User: The target is a transcriptional regulator, or possibly one domain of it: MNPKIPTLTKAEEQVMQYLWTVKKGFLKDILEQFSTPKPHTNTVSTILKILIEKGYVNYTLQGRQHEYFPLISQKQYSGKSLSGLVENYFSGSYKNAVSFLVEKNELTVEDLELLLHELKNKR
The starting nanobody, numbered sequentially along its chain: QVQLQESGGGLVEAGGSLRLSCLGSGLTFSSWSFGWFRQAPGKEREFVASIGDEDDTTNYADSVKGRFTISRDNAKNTVYLQMSSLKPEDTAVYYCAGINIFFGRVWGQGTQVTVSS

In silico complex, binder last:
Amino acid sequence: MNPKIPTLTKAEEQVMQYLWTVKKGFLKDILEQFSTPKPHTNTVSTILKILIEKGYVNYTLQGRQHEYFPLISQKQYSGKSLSGLVENYFSGSYKNAVSFLVEKNELTVEDLELLLHELKNKR
Amino acid sequence: QVQLQESGGGLVEAGGSLRLSCLGSGLTFSSWSFGWFRQAPGKEREFVASIGDEDDTTNYADSVKGRFTISRDNAKNTVYLQMSSLKPEDTAVYYCAGINIFFGRVWGQGTQVTVSS
């Protein structure tokens, strides 16, 4: 197994959520996503540095400022997060996870039939 | 084993064009983000361009914006860097990199681009 991309803390994940929302931006654009009271500028810049080290974020230079952008898409992150839930709480069984959602009325059998039809038409 | 292999480098006159290719093997290409980096002699490796796992998410270093275009063809497992209006300062070894949250980061071996004045 290749070296894995490190996991995120809650704070790191929050910064990533804001970065995915803005698509790319300067530190001030990310700070504007926080509700009041806003974190200290140094706190967010430190988190961005950690995210760069973890391989989630890179930047370009615009004059003297860094314009940050994600390297890991929200789609990729969501896939790994779901896989982790399935592994940790459903014994690695995606069937069990889907069955759980059906039992909780979060998915219906009709939803599953429609999805199956769509997947077969995609080949 | 995931592997990336660059090609298309060479010698070109200033003002000229080159297209670099990065062929991936051992991967589901559409789930990866890719980038091009370059390293000139005596300098640190620098970011050139990136493309996300959806084609509308590209980023460019200011030094190449408007002259270089990154693209991908998932059916051919290939990422491209179209370089136009080349300058001597674009001379470097160009590296392809891929990143995927499950598999980490993978680098190619590099291809030399030399721009003569």
């Amino acid at each position: 197994m290749n070296p894995k991309i490190p996991t995120l803390t809650k704070a790191e994940e929050q910064v990533m959520q804001y970065l995915w929302t803005v698509k790319k931006g300067f530190l001030k654009d990310i700070l504007e996503q926080f509700s009041t009271p806003k974190p200290h500028t140094n706190t967010v810049s430190t988190i961005l540095k950690i995210l760069i080290e973890k391989g989630y974020v890179n930047y370009t230079l615009q004059g003297r400022q860094h314009e940050y952008f994600p390297l890991i898409s929200q789609k990729q992150y969501s896939g790994k997060s779901l896989s982790g839930l399935v592994e940790n709480y459903f014994s690695g069984s995606y069937k069990n996870a889907v069955s759980f959602l059906v039992e909780k009325n979060e998915l219906t059998v009709e939803d599953l039939e429609l999805l199956l039809h769509e997947l077969k038409n995609k080949r | 084993q995931v592997q990336l292999q660059e090609s298309g480098g060479g010698l070109v006159e200033a003002g000229g064009s080159l297209r670099l290719s990065c062929l991936g093997s051992g991967l589901t290409f559409s789930s990866w983000s890719f980038g091009w980096f370059r390293q000139a002699p005596g300098k640190e490796r620098e970011f050139v361009a990136s493309i996300g796992d959806e084609d509308d998410t590209t980023n460019y270093a200011d030094s190449v914006k408007g002259r270089f275009t990154i693209s991908r063809d998932n059916a051919k497992n290939t990422v491209y860097l179209q370089m136009s209006s080349l300058k001597p300062e674009d001379t470097a070894v160009y590296y392809c990199a891929g990143i995927n949250i499950f598999f980490g980061r993978v680098w190619g071996q590099g291809t030399q681009v030399t721009v003569s004045s």

Reply: Every structure and binding change here comes from computation, and none is an experimental observation.

User: For the first trial, is the nanobody's I101W variant worth pursuing for binding?

Reply: No, it is predicted to bind far worse. In CDR3, I101 nestles among the target's I5, Y56, I72, Q76, Y77 and K80, and its backbone hydrogen-bonds to Q76. With tryptophan, no reliable binding arrangement emerges. The large ring probably cannot fit this pocket.

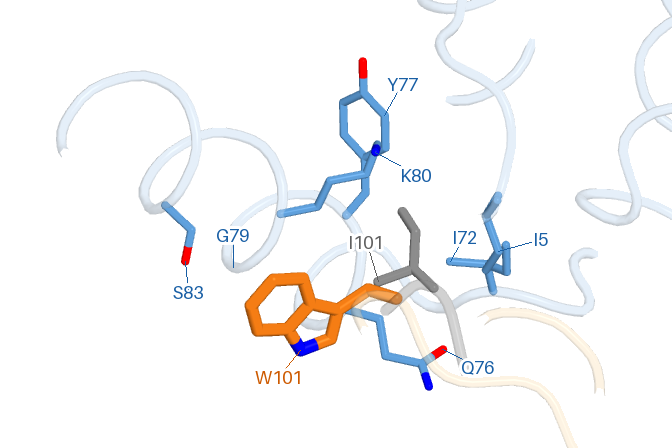
I101W, with the old side chain gray, the new one orange, and target residues including I5, I72 and Y77 blue. Dashes in these pictures mark polar contacts in a single prediction; a bond that most other predictions lack is treated as absent in the text.

User: Does D53G reduce the binder's affinity for the target?

Reply: Yes, predicted affinity falls. D53 in CDR2 hydrogen-bonds to the target's S73, and glycine has no side chain to do so. A new contact between binder D62 and target Q62 apparently does not compensate.

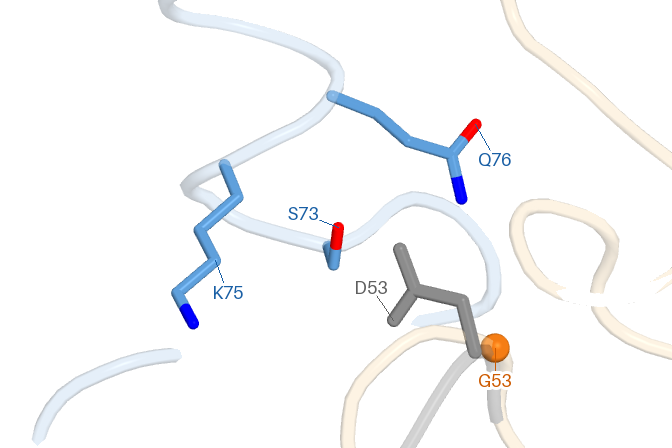
D53G with target S73, K75 and Q76.

User: State whether G104S is favourable or unfavourable for binding.

Reply: Strongly unfavourable, by prediction. G104 in CDR3 only grazes the target's P3 and I5, yet serine leaves the complex without a dependable placement. The loop may need glycine's small size or backbone freedom here.

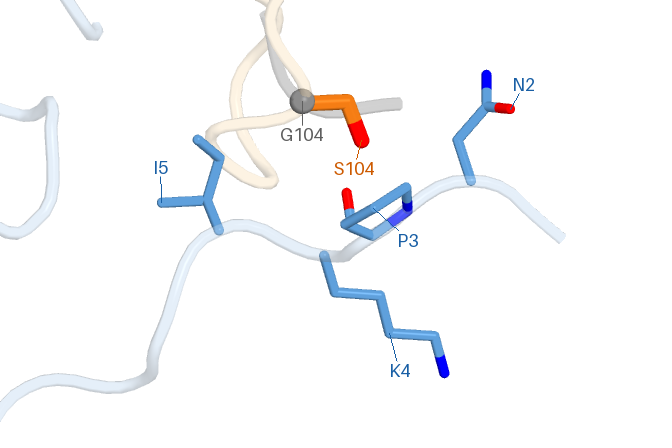
G104S laid onto the earlier design's pose, with target N2, P3, K4 and I5.

User: Is F102E an upgrade?

Reply: Yes, a predicted upgrade, and it becomes the baseline. Both phenylalanine and glutamate at this CDR3 position lie against the target's K80, so the contacts alone do not explain the gain. A negative charge plausibly suits the lysine better, although no salt bridge appears in this structure.

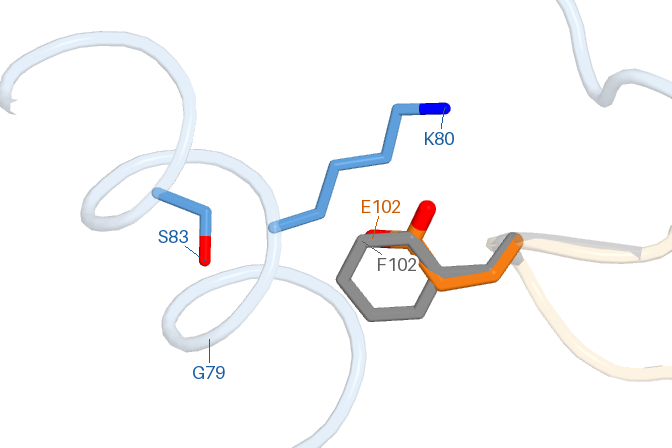
F102E with target G79, K80 and S83.

User: Is D53Q/T58Y/R105K worth pursuing?

Reply: No, its computed binding is weaker. In the baseline, D53 hydrogen-bonds to both S73 and Q76 of the target; glutamine keeps only the bond to S73. Position 58 in CDR2 retains its backbone bond to target K24, while 105 in CDR3 shifts from brushing target L71 to brushing P3. Binder E54 also leaves target K75, and I101 leaves Y56. No single swap can be blamed.

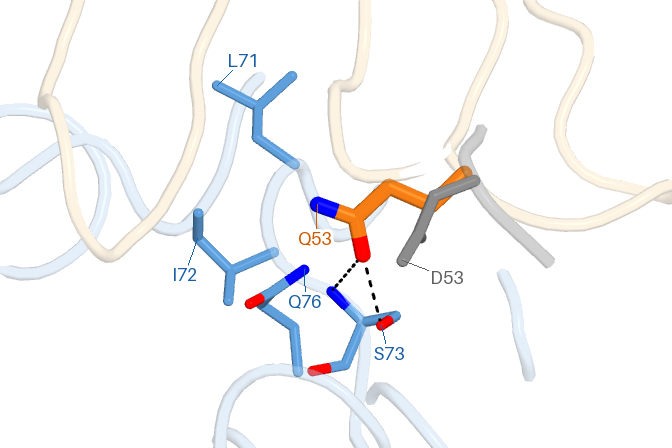
D53Q with target L71, I72, S73 and Q76.

User: Does S50V/N59L/I101Y reduce affinity?

Reply: Yes, the expected drop is large, and the variant finds no convincing position on the target. In CDR2, S50 skims the target's F69, while N59 rests against F69 and hydrogen-bonds to K24, a bond leucine's side chain cannot make. Tyrosine at 101 may crowd the pocket as well, but these effects cannot be separated.

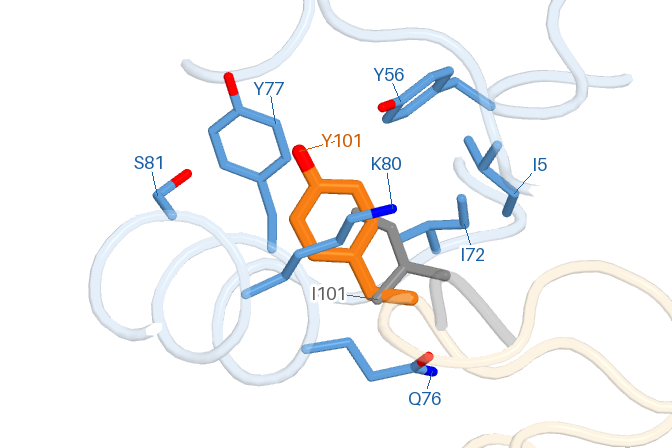
I101Y with target I5, Y56, I72 and Y77.

User: Is D55L favourable or unfavourable?

Reply: Neither; it looks neutral in the prediction, so the baseline stays. Neither residue at this CDR2 position holds a lasting target contact. Elsewhere, gains and losses may cancel: binder K65 bonds to target Q62 and E102 forms a salt bridge with K80, while D53 lies less closely against target Q76 and E54 leaves K75.

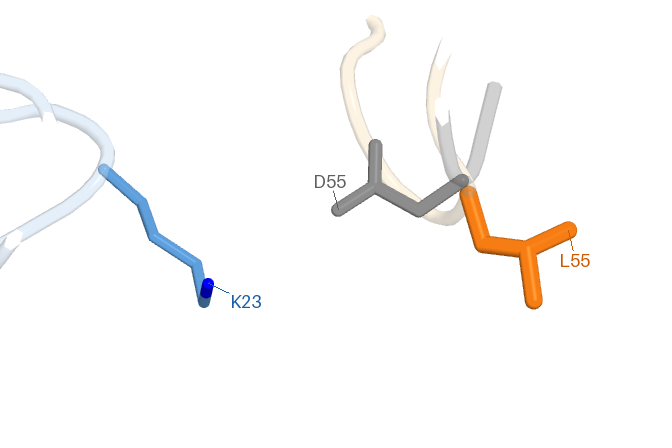
D55L with target K23.

User: Is I101F an upgrade?

Reply: No, a large predicted downgrade. Phenylalanine reaches the same target residues as isoleucine and keeps the backbone bond to Q76, though neighbouring E102 loses touch with target K80. That hardly explains so steep a fall. Together with the tryptophan result, it suggests that an aromatic ring fits this pocket poorly.

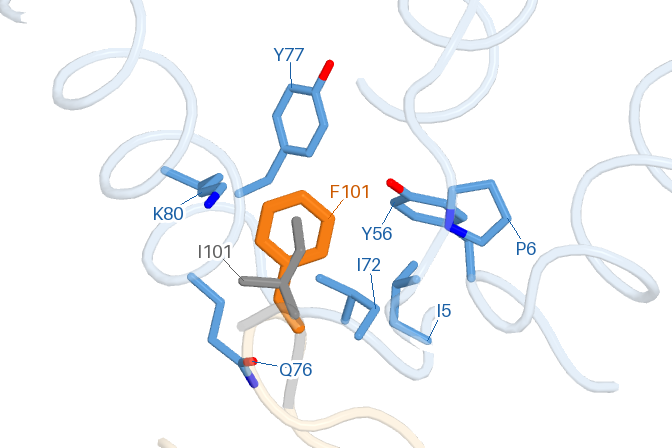
I101F with target I5, Y56, I72 and Y77.

User: Is S31H/S50N/G104R worth pursuing?

Reply: No, it is expected to bind far worse, with no trustworthy docked structure. All the original contacts are light: S31 in CDR1 with target Q76, S50 with F69, and G104 with P3 and I5. Losing glycine is a suspect, given G104S, but the other swaps may contribute.

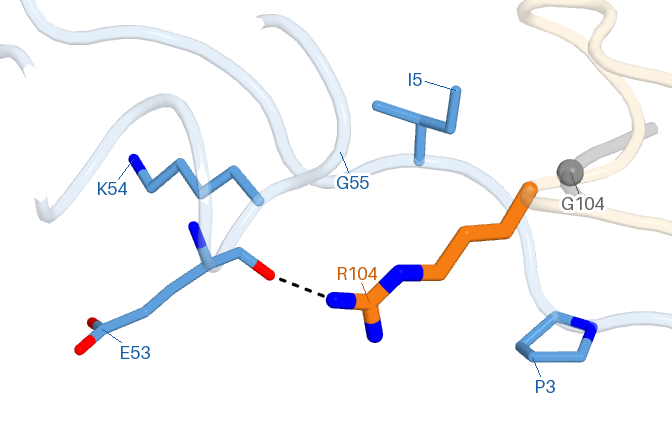
G104R with target P3, I5, E53, K54 and G55.

User: Does I99W/N100H/R105F reduce affinity?

Reply: No, it raises predicted affinity, and these CDR3 swaps all join the baseline. I99 touches the target's I5, G55 and L71. W99 keeps the L71 contact and adds a hydrogen bond to its backbone, while binder S33 loses its own bond there. H100 settles against target Q76, which asparagine only skims.

Where R105 just brushes L71, F105 covers I5, G55 and L71, and its backbone bonds to target N2. An aromatic ring seems well suited to that largely nonpolar patch, though the gain belongs to the swaps as a group.

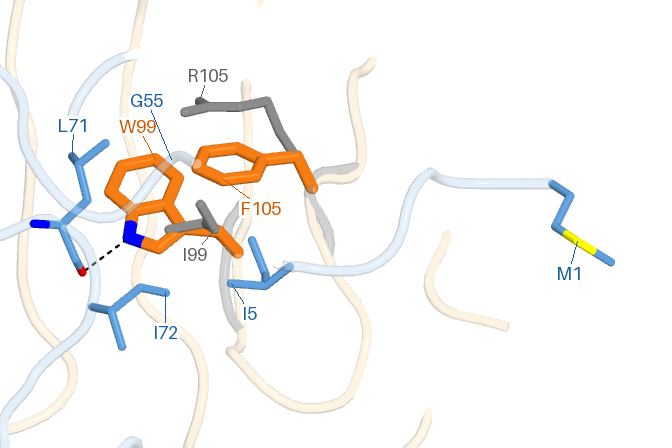
I99W/R105F with target I5, G55, L71 and I72.

User: State whether G104V is favourable or unfavourable.

Reply: Unfavourable, as modelled. Valine makes fuller contact with target P3, and binder E102 gains a salt bridge to K80. However, F105 loses its hold on the target's N2, I5 and G55. A side chain at 104 seems to disturb how the loop sits.

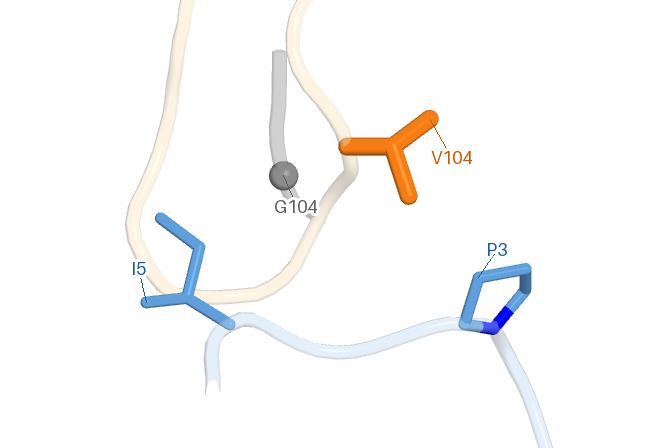
G104V with target P3 and I5.

User: Is D53N an upgrade?

Reply: No, a computed downgrade. Asparagine is about aspartate's size but uncharged, and it only grazes the target's S73 and Q76, losing the hydrogen bond to S73. Binder F105 also loses its bond to target N2. The carboxylate is probably the better hydrogen-bond acceptor here.

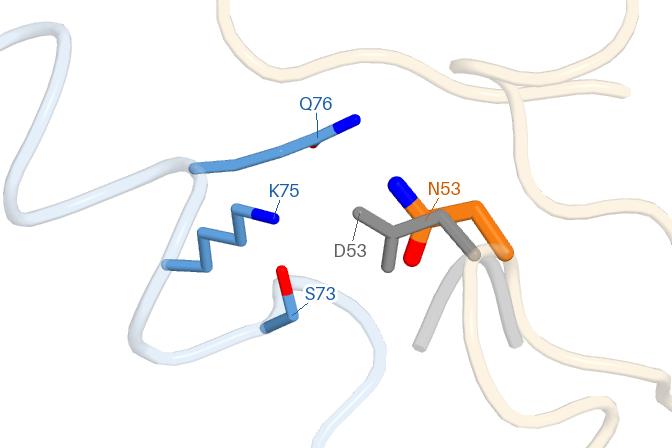
D53N with target S73, K75 and Q76.

User: Is I101T worth pursuing?

Reply: No, it is predicted to bind worse. Threonine still touches the target's I5, I72, Q76 and K80 but no longer reaches Y56 or Y77, and its backbone bond moves from Q76 to I5. Binder H100 and E102 slip off Q76 and K80, while S33 and E102 gain polar links to target Q76 and K4. The smaller, more polar residue likely underfills the pocket.

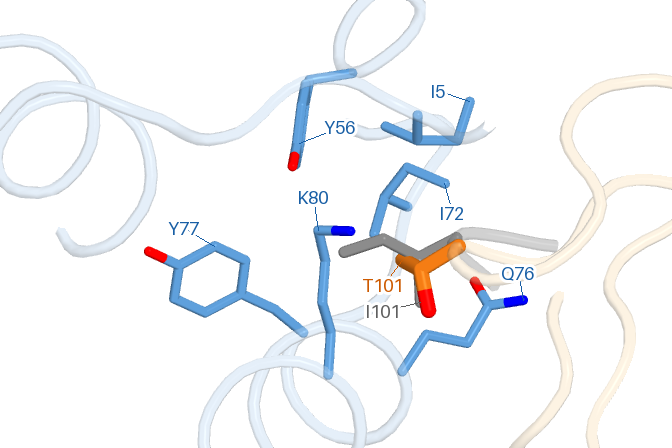
I101T with target I5, Y56, I72 and Y77.

User: Does W99M reduce affinity?

Reply: Yes, modelled affinity declines. Methionine stays against target L71 but lacks the ring NH that can bond to its backbone. Binder S33 regains that bond, yet S31 and H100 lose contacts with target Q76, and I101 with Y56. This swap isolates position 99 and suggests that tryptophan both grips L71 and helps position the loop.

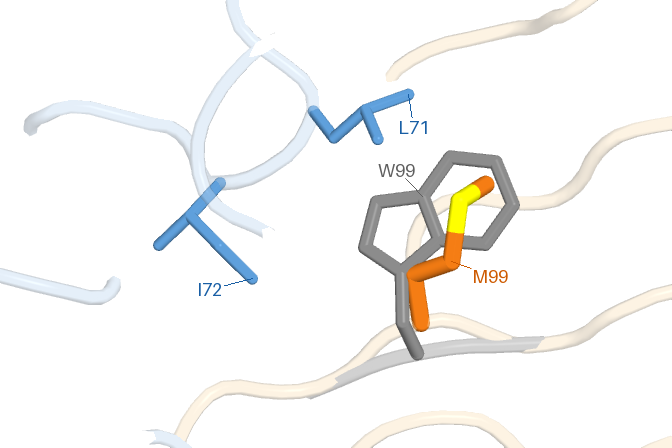
W99M with target L71 and I72.

User: Is G52D favourable or unfavourable?

Reply: Favourable in the prediction, making it the new baseline. Neither glycine nor aspartate at this CDR2 position keeps a target contact, but the neighbours gain. D53 hydrogen-bonds to target Q76, E54 bonds to the backbone of K75, and D55 forms a salt bridge with K23. The benefit is probably indirect, through loop shape or added negative charge near the target's lysines.

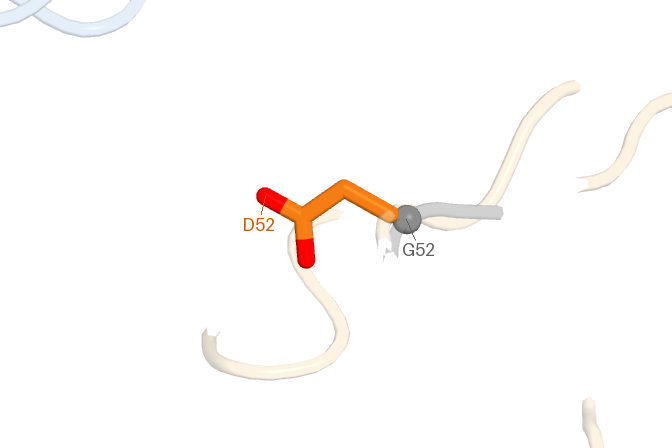
G52D, with no target residue close enough to be drawn.

User: Is S33I/E102D/G104A an upgrade?

Reply: No, a large downgrade is predicted, despite new contacts. I33 in CDR1 presses against the target's I72, S73 and Q76, whereas serine only skims L71 and Q76. D102 forms a salt bridge with target K80, and A104 meets P3, adding a backbone hydrogen bond. Meanwhile, binder D53 loses target Q76 and F105 loses I5. Replacing G104 is again a suspect, but the swaps are not separated.

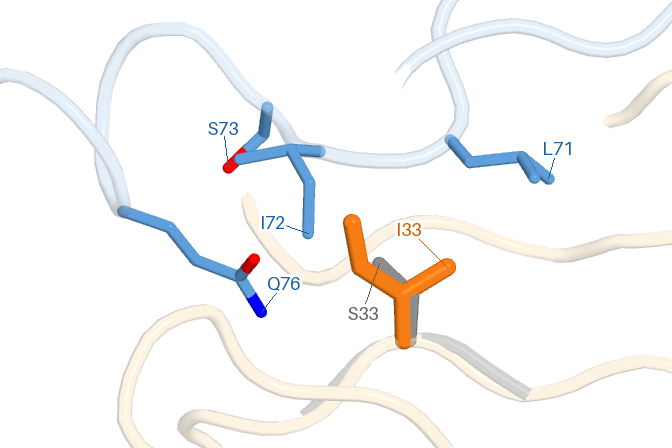
S33I with target L71, I72, S73 and Q76.

User: Which design is best overall, and what does this target want from a binder?

Reply: The best carries G52D/I99W/N100H/F102E/R105F. It is predicted to bind far better than the start, with a confidently modelled interface: QVQLQESGGGLVEAGGSLRLSCLGSGLTFSSWSFGWFRQAPGKEREFVASIDDEDDTTNYADSVKGRFTISRDNAKNTVYLQMSSLKPEDTAVYYCAGWHIEFGFVWGQGTQVTVSS

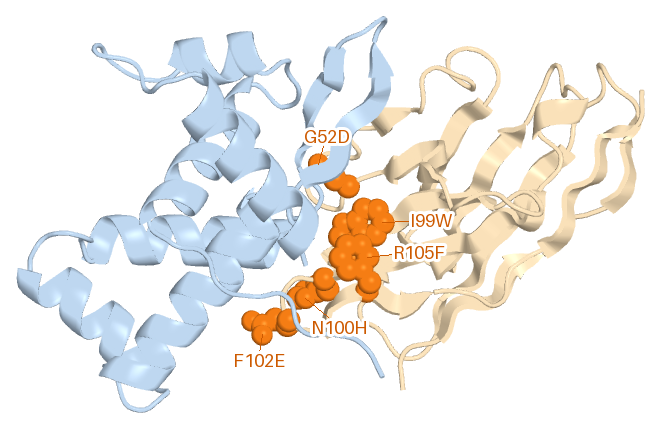
The whole final complex, with the target pale blue, the binder pale orange and side chains that differ from the start as orange spheres.

In CDR3, the predictions favour isoleucine at 101, filling the pocket lined by the target's I5, Y56, I72 and Y77. They favour tryptophan at 99 for target L71 and its backbone, and glutamate at 102 beside K80. H100 against target Q76 and F105 over I5, G55 and L71 belong to the preferred set, though neither is tested alone.

In CDR2, they favour an acidic loop, with D53 bonding to the target's S73 and Q76 and D52 apparently helping E54 and D55 reach K75 and K23. Binder T58 and N59 hold target K24, and framework F47 lies against T60 and F69, although their individual importance is untested.

The predictions argue against aromatic rings or threonine at 101, against replacing D53 even with a similar amide, and against every tested replacement of G104. Extra contacts offer no assurance of improvement when they come at the cost of existing ones.